# Redesigning a minibinder for a blue copper protein

The starting design was a 67-residue, two-helix minibinder directed at a blue (type 1) copper domain-containing protein from Cerasicoccus. All structures and binding effects described here were computed, not measured.

Target sequence: MRHTISISIFAILIAFTACGPQPPKAESPPSTAAKTTNAAGKPSTTFELTAGDNMRFNKGLIEVPAGKEITLTLTNIGNMPKAQMGHNLVILDLKRKPQAFMAEASFAKETDYIPAGMDDWMIAHTELLGPGESDTITFTAPKIPGDYEFLCSFTGHYAIGMKGIMRVVVEVP

Starting binder: MLSEEEKEELKRKKLEQVEEQARFMKEYLEKLAREPGRYDLTKEEVEEMKKNFDKEMKEVVKYIMKQ

Here is the predicted structure of the unmutated complex.
């Protein structure tokens, strides 16, 4: 038993010339992981930041002149108890990885989440604040320009996005 | 110099602190997820917070267990 199959062959020209207009560029996805509202502005030496029950700072970017004295006030505008929703602001030195800092800070409850033995990791930090409390710190901005991370070191807050950038710039006279 | 008993007690105390905060934060994140606009958050932001928190807590526990 052998079947003979006669096949009529249509020559199919598969030449698609794609001369259509380019599709519009895909929109960039919205910024996601830890959304901070960056307020780009001129360098300043005085800042007033808030922290709240949403575990956010009200600024994701502060810009400072290298080598100058900075005054920063943090106010906890939340209502939650300090033991459950305390906030500080910790500024890390350049190249210090926040995840490695937080691996120690998360256990430092007895020192208000400022880990012992890591003073050289921190440019400055506030006290841990309960509701309605404020702390004002003064410090010398680093001389090396760059993006220095700041964060809340209370367990869990950095991971959920309680962080920002202190951008150190050289000011032109 | 810490004894073996003192090292184990310190580790247990650290785990207890992390577990207590994790229980609170899980409940609080569910509260935020129900009414995110009340807290100046989006629903997407809260869902990302929940994922990042779970990831961090696993890493923190892993770190304690290696001490």
């Amino acid at each position: 038993m052998r079947h003979t199959i006669s096949i009529s062959i249509f020559a199919i020209l598969i030449a698609f010339t794609a001369c259509g207009p380019q599709p519009p560029k895909a929109e960039s996805p919205p910024s996601t992981a830890a959304k901070t509202t960056n307020a780009a502005g001129k360098p300043s030496t005085t800042f007033e930041l808030t922290a709240g029950d949403n575990m956010r700072f009200n600024k994701g970017l502060i810009e400072v002149p290298a080598g100058k004295e900075i005054t920063l006030t943090l106010t906890n505008i939340g209502n939650m108890p300090k033991a459950q929703m305390g906030h500080n602001l910790v500024i890390l030195d350049l190249k210090r990885k926040p995840q490695a800092f937080m691996a120690e800070a998360s256990f430092a409850k007895e020192t208000d989440y400022i880990p012992a033995g890591m003073d050289d990791w921190m440019i400055a930090h506030t006290e841990l604040l309960g509701p309605g409390e404020s702390d004002t710190i003064t410090f010398t901005a680093p001389k090396i320009p760059g993006d220095y991370e700041f964060l809340c070191s209370f367990t869990g807050h950095y991971a959920i996005g309680m962080k920002g950038i202190m951008r150190v710039v050289v000011e032109v006279p | 110099m810490l004894s073996e008993e003192e090292k184990e007690e310190l580790k247990r105390k650290k785990l207890e602190q992390v577990e207590e905060q994790a229980r609170f934060m899980k409940e609080y994140l569910e509260k935020l997820a129900r009414e995110p606009g009340r807290y100046d958050l989006t629903k997407e932001e809260v869902e990302e917070m929940k994922k990042n928190f779970d990831k961090e807590m696993k890493e923190v526990v892993k770190y304690i267990m290696k001490q």

The binder's first helix ran from target Phe107 and Lys109 to target Met55, Met80 and Met85. Its connecting loop met target Asn54, and its second helix lay against target Ile160, Ala159 and Phe107. Below, residues belong to the binder unless marked as the target's.

## Round 1: Leu29Gln + Asn52Tyr

Leu29 grazed target Met55, and Asn52 grazed target Ala159. The pair was predicted to make the binder bind worse than the start. Gln29 reached target Ile160 and Tyr52 covered target Ala159 to Gly161, but the binder shifted, and contacts lost along the first helix may have outweighed these gains.

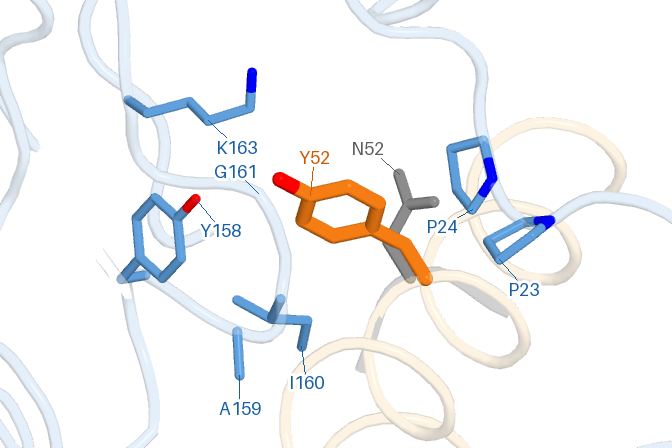
Asn52Tyr near target Ala159, Ile160 and Gly161, with the old side chain gray, the new one orange and target residues blue. In every panel, a dashed line is a polar contact in that particular model; the description keeps to bonds found in a majority of the models.

## Round 2: Gln17Phe + Leu41Phe

Gln17 rested on target Lys109, and Leu41 on target Asn54. Together the changes reduced predicted binding. Phe41 kept its partner, while Phe17 met target Leu13, Ser106, Phe107 and Thr155 in a different pose. The rings may have been too bulky for the original arrangement.

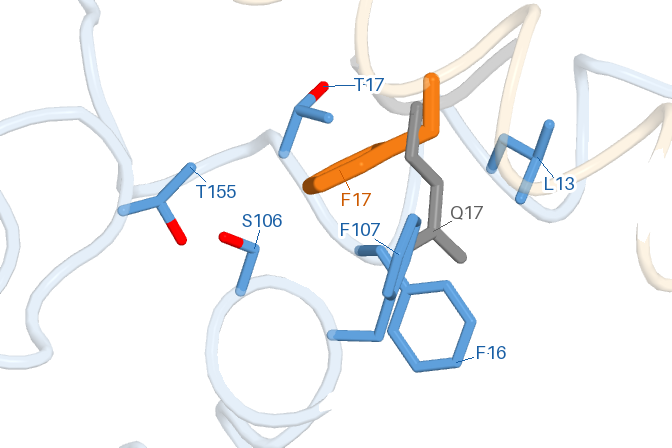
Gln17Phe near target Leu13, Ser106, Phe107 and Thr155.

## Round 3: Tyr39Ile + Glu56Gln

Tyr39 hydrogen-bonded through its backbone to target Asn54, and Glu56 touched target Ala159. The changes left the modelled hold looser. In a new pose, Ile39 lay against target Asp53 and Asn54, and Gln56 added a hydrogen bond to target Gln99. Losing the loop's backbone bond may have mattered.

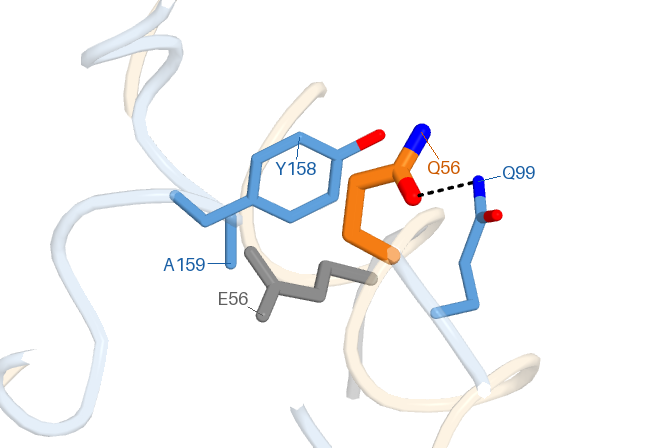
Glu56Gln near target Gln99 and Ala159.

## Round 4: Leu32Gln + Glu56Asp

Leu32 brushed target Met55, while Glu56 lay on target Ala159. Relative to the running best, the pair weakened the predicted association. Gln32 found no steady partner, and Asp56 stayed on target Ala159. The Tyr39 backbone bond disappeared as the binder shifted, a possible cause.

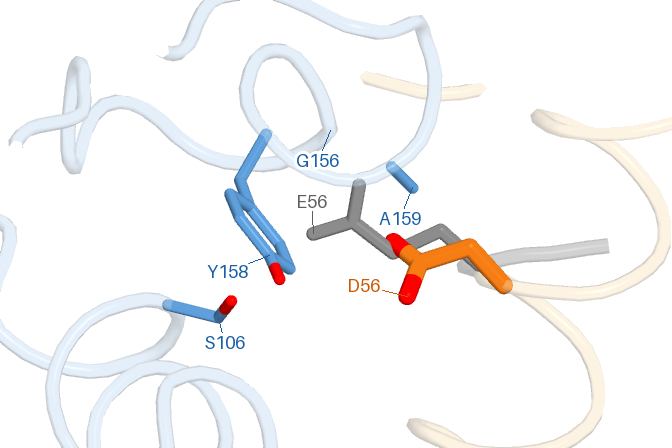
Glu56Asp near target Gly156 and Ala159.

## Round 5: Met1Gly

Met1 had no steady contact with the target. With glycine, the binder was expected to bind about as well, presumably because this terminus stayed outside the interface despite a shift in pose. The starting design remained the running best.

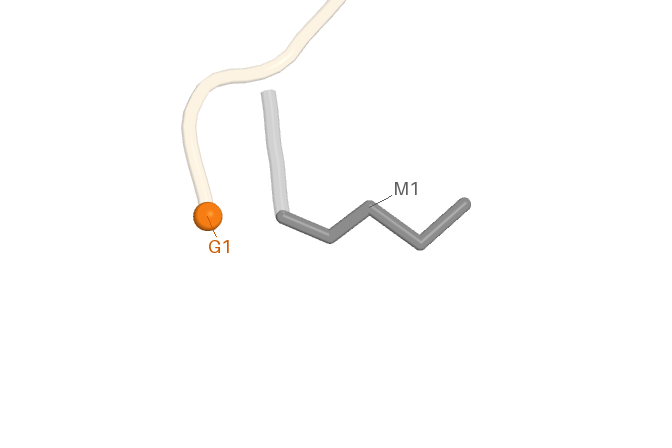
Met1Gly, with no target residue close enough to draw.

## Round 6: Lys14Arg + Gln17Ile

Lys14 lay against target Phe107, and Gln17 against target Lys109. The pair boosted predicted binding and became the running best. Arg14 kept its contact and formed a salt bridge with target Glu104, while Ile17 moved onto target Phe107. Charge pairing and nonpolar cover for the ring could both have helped, but neither change was tested alone.

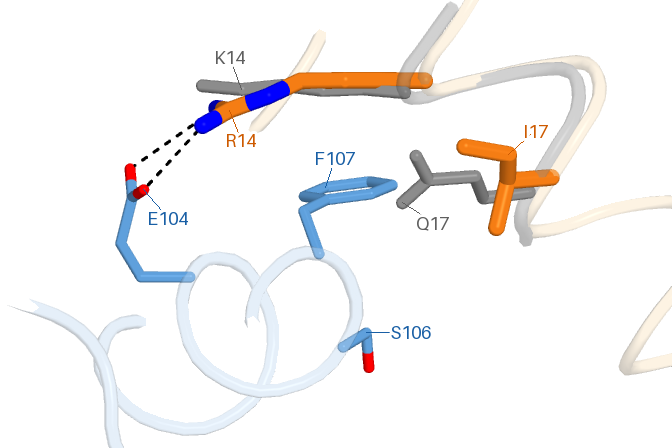
Lys14Arg + Gln17Ile near target Glu104 and Phe107.

## Round 7: Met49Thr + Val60Ser

Met49 touched target Arg56 and Ile160, and Val60 touched target Ala103. The changes left the computed hold far looser. In a different pose, Thr49 hydrogen-bonded to target Arg56 and still met target Ile160, while Ser60 only skimmed target Phe107. Shorter, polar side chains probably supported this helix poorly.

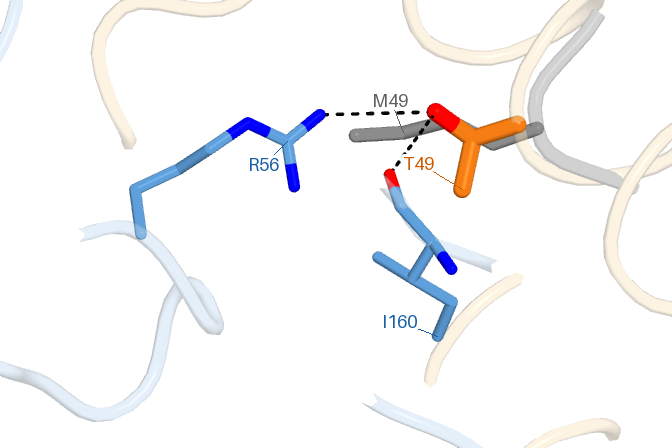
Met49Thr near target Arg56 and Ile160.

## Round 8: Leu32Arg + Phe53Val

Leu32 grazed target Met55. Phe53 lay on target Ala159 and Ile160, with a backbone hydrogen bond to the former. The pair greatly weakened the predicted association, and no reliable pose emerged from which to read contacts. Removing the ring from a nonpolar patch was a plausible cause.

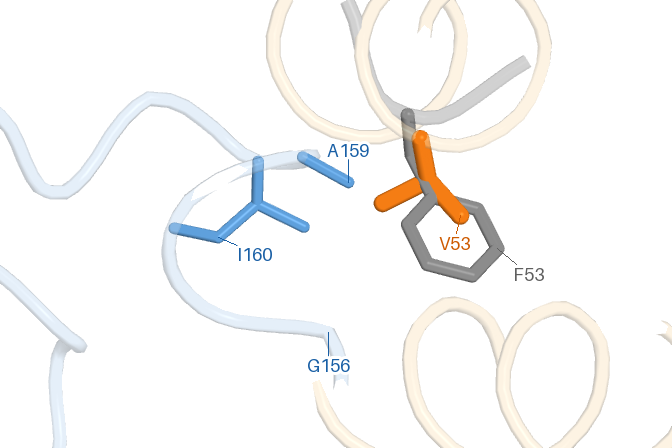
Phe53Val, laid onto the earlier design's pose, near target Gly156, Ala159 and Ile160.

## Round 9: Arg14Phe + Val18Trp

Arg14 formed a salt bridge with target Glu104 and, like Val18, touched target Phe107. The variant was predicted to bind worse. Trp18 spread over target Ser106, Phe107 and Thr155, but Phe14 hardly reached the target. Both the salt bridge and Tyr63's hydrogen bond to target Glu104 vanished, and added bulk apparently did not compensate.

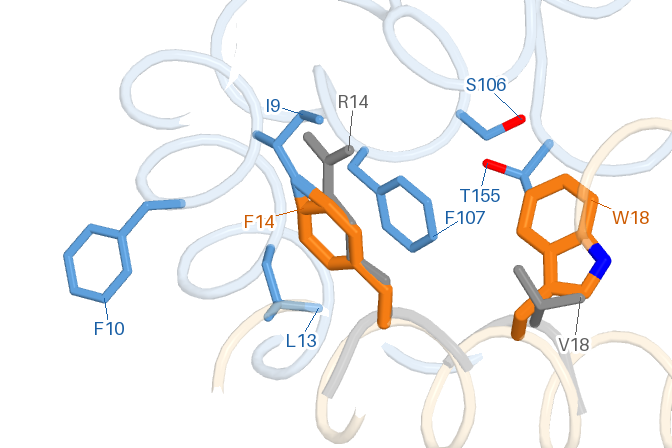
Arg14Phe + Val18Trp near target Ser106, Phe107 and Thr155.

## Round 10: Tyr28Phe + Met49Gln

Tyr28 hydrogen-bonded to the backbone of target Asp53 and nestled among target Met55, Met80 and Met85. Met49 touched target Arg56 and Ile160. The pair did not appreciably alter predicted binding and was not kept. Phe28 retained the methionine contacts, while Gln49 stayed on target Ile160 and bonded to the backbone of target Asn54. Either the hydroxyl was dispensable or the new bond offset its loss.

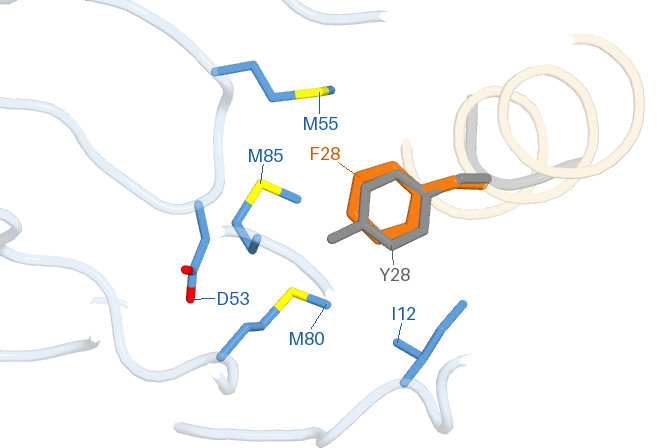
Tyr28Phe near target Asp53, Met55, Met80 and Met85.

## Round 11: Glu56Phe

Glu56 now hydrogen-bonded to target Gln99 and also touched target Ala159. This change left the modelled hold far tighter and joined the running best. Phe56 lay against target Met102, Ser106, Gly156 and Ala159. A broad ring likely suited this largely nonpolar surface better than a carboxylate, which is costly to bury. The gain came even though the binder shifted and Arg14 lost its salt bridge.

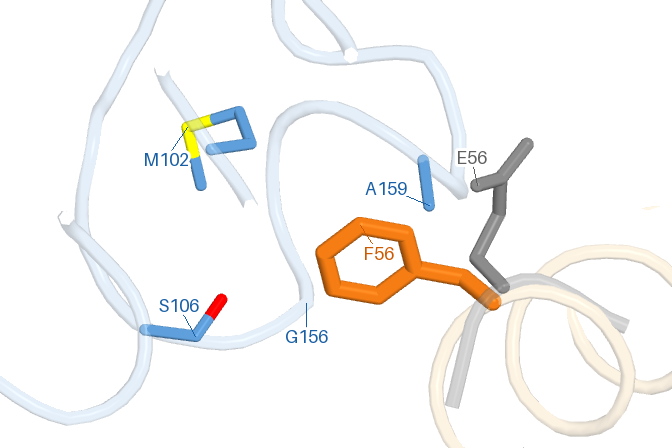
Glu56Phe near target Met102, Ser106, Gly156 and Ala159.

## Round 12: Met49Val

Met49 rested on target Ile160. Relative to the running best, valine weakened the predicted association. It kept that contact, although Leu41 left target Asn54. Since glutamine had been tolerated and threonine had accompanied a loss, length and flexibility may matter more here than hydrophobicity.

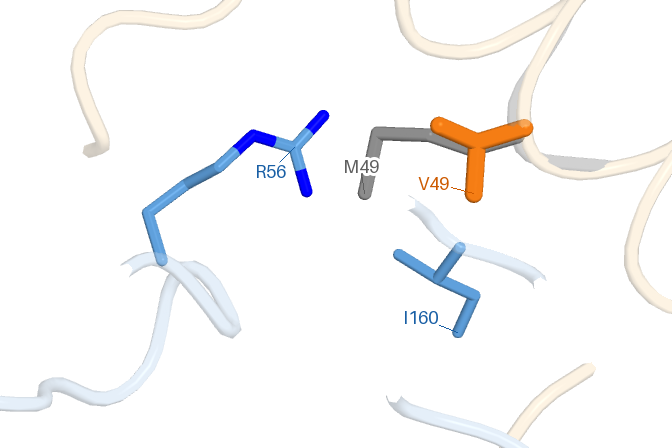
Met49Val near target Arg56 and Ile160.

## Round 13: Phe24Leu + Leu32Arg

Phe24 covered target Met80, Gln84 and Met85, while Leu32 skimmed target Met55. The variant was expected to bind about the same and was set aside. Leu24 retained only target Gln84, and Arg32 had no steady partner. A new salt bridge from Glu45 to target Arg56 may have compensated. Tolerance of Arg32 pointed to Phe53Val as the likelier problem in round 8.

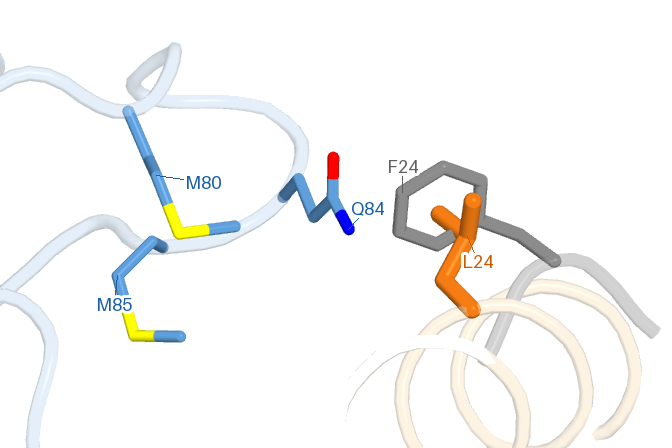
Phe24Leu near target Met80, Gln84 and Met85.

## Round 14: Lys13Glu + Phe53Tyr

Lys13 had no steady target contact, and Phe53 lay on target Gly156 and Ile160. The pair barely altered predicted binding and was not adopted. Glu13 remained off the interface and Tyr53 kept both partners, suggesting that either aromatic ring could serve.

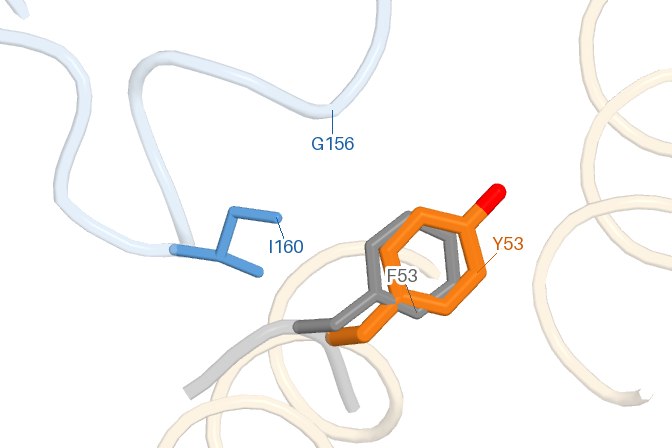
Phe53Tyr near target Gly156 and Ile160.

## Round 15: Val60Ala

Val60 sat against target Ser106. Alanine left the computed hold about as it was, so valine stayed. Ala60 only brushed target Phe107, while salt bridges from Arg14 to target Glu104 and from Glu20 to target Lys109 appeared. Bulk seemed unnecessary here, which implicated Thr49 or serine's polarity in round 7.

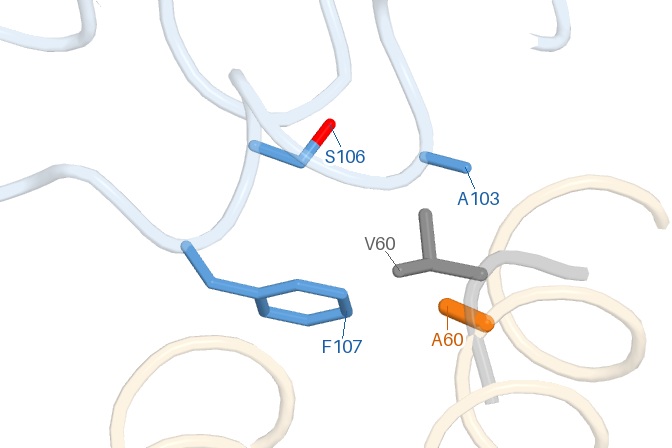
Val60Ala near target Ala103, Ser106 and Phe107.

## Round 16: Met25Ile + Leu41Met

Met25 touched target Met55, and Leu41 touched target Asn54 and Arg56. The pair weakened the predicted association. Met41 kept both partners, but Ile25 left target Met55 and merely grazed target Thr155 to His157 and Ile160. The Tyr39 backbone bond also disappeared. Branched isoleucine may have lacked methionine's reach.

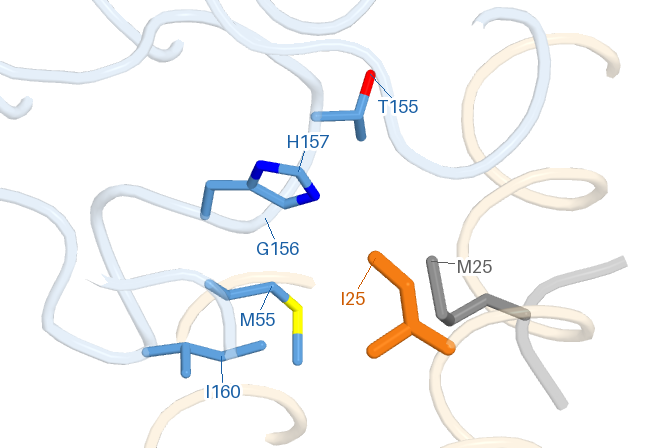
Met25Ile near target Met55, Thr155, His157 and Ile160.

## Round 17: Ile17Thr + Phe56Leu

Ile17 touched target Phe107 and Lys109, while Phe56 spanned target Met102, Ser106, Gly156 and Ala159. The variant was predicted to bind far worse. Thr17 retained only target Lys109, Leu56 only target Ala159, and Phe53 lost its contacts with target Gly156 and Ile160. Reduced nonpolar coverage was the likely reason, consistent with round 11.

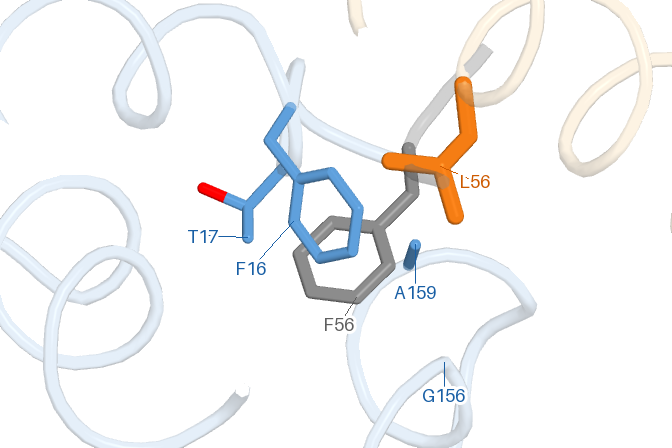
Phe56Leu near target Gly156 and Ala159.

## Round 18: Leu32Ala

Leu32 made only glancing contact with target Met55. Alanine did not noticeably alter predicted binding and was not retained. Ala32 had no steady partner, as expected of a peripheral position. The Tyr39 backbone bond disappeared too, so its loss alone probably did not explain the earlier declines.

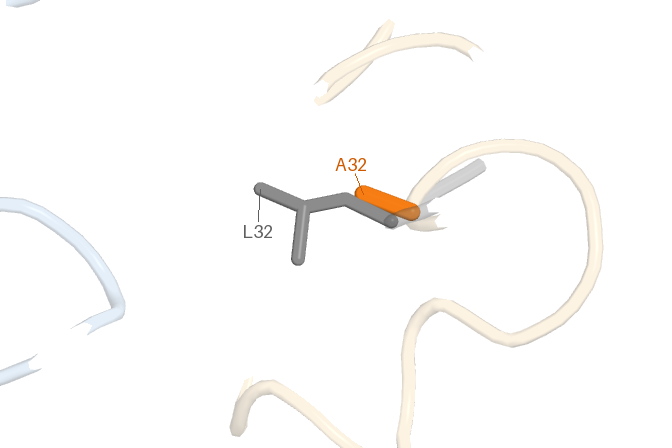
Leu32Ala, with no target residue close enough to draw.

## Round 19: Phe24Met + Tyr63Asn

Phe24 covered target Met80, Gln84 and Met85. Tyr63 lay on target Ala103, Glu104 and Phe107 and hydrogen-bonded to the glutamate. The pair left the modelled hold far looser. Met24 kept only target Gln84, and Asn63 lost steady contact altogether. Because Leu24 had shed the same contacts with little effect, Tyr63Asn was the likelier cause.

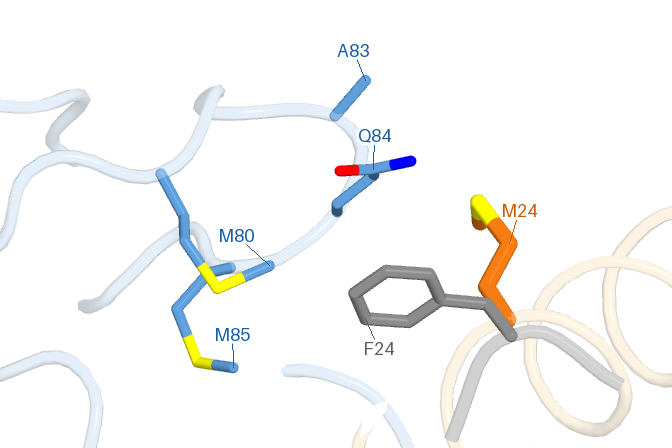
Phe24Met near target Met80, Gln84 and Met85.

## The final design

The best design, from round 11, carried Lys14Arg + Gln17Ile + Glu56Phe. It was predicted to bind far better than the start, with a confidently modelled interface.

Final binder: MLSEEEKEELKRKRLEIVEEQARFMKEYLEKLAREPGRYDLTKEEVEEMKKNFDKFMKEVVKYIMKQ

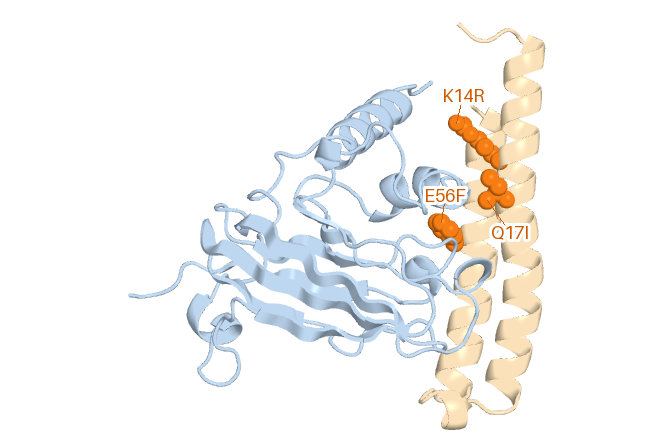
The final complex, with the target pale blue, the binder pale orange and the side chains that differ from the start as orange spheres.

## What the target wants from a binder

The predictions favored aromatic side chains along the second helix. The clearest evidence was for phenylalanine at 56, against target Met102, Ser106, Gly156 and Ala159. Paired changes also supported phenylalanine or tyrosine at 53, beside target Ile160, and tyrosine at 63, beside target Glu104 and Phe107. Position 49 did best with a long, flexible side chain reaching target Ile160.

On the first helix, the predictions favored Arg14 and Ile17 together around target Phe107, with Met25 and an aromatic ring at 28 facing the target's methionines. Positions 1, 13 and 32 appeared permissive, 24 accepted leucine, and 60 accepted alanine.

The predictions disfavored short, branched residues at 49 and variants that stripped the rings from 53, 56 or 63. Variants adding rings at 14, 17, 18, 41 or 52 also fared worse, although each carried a second change. Extra bulk seemed useful only where the target offered a matching surface.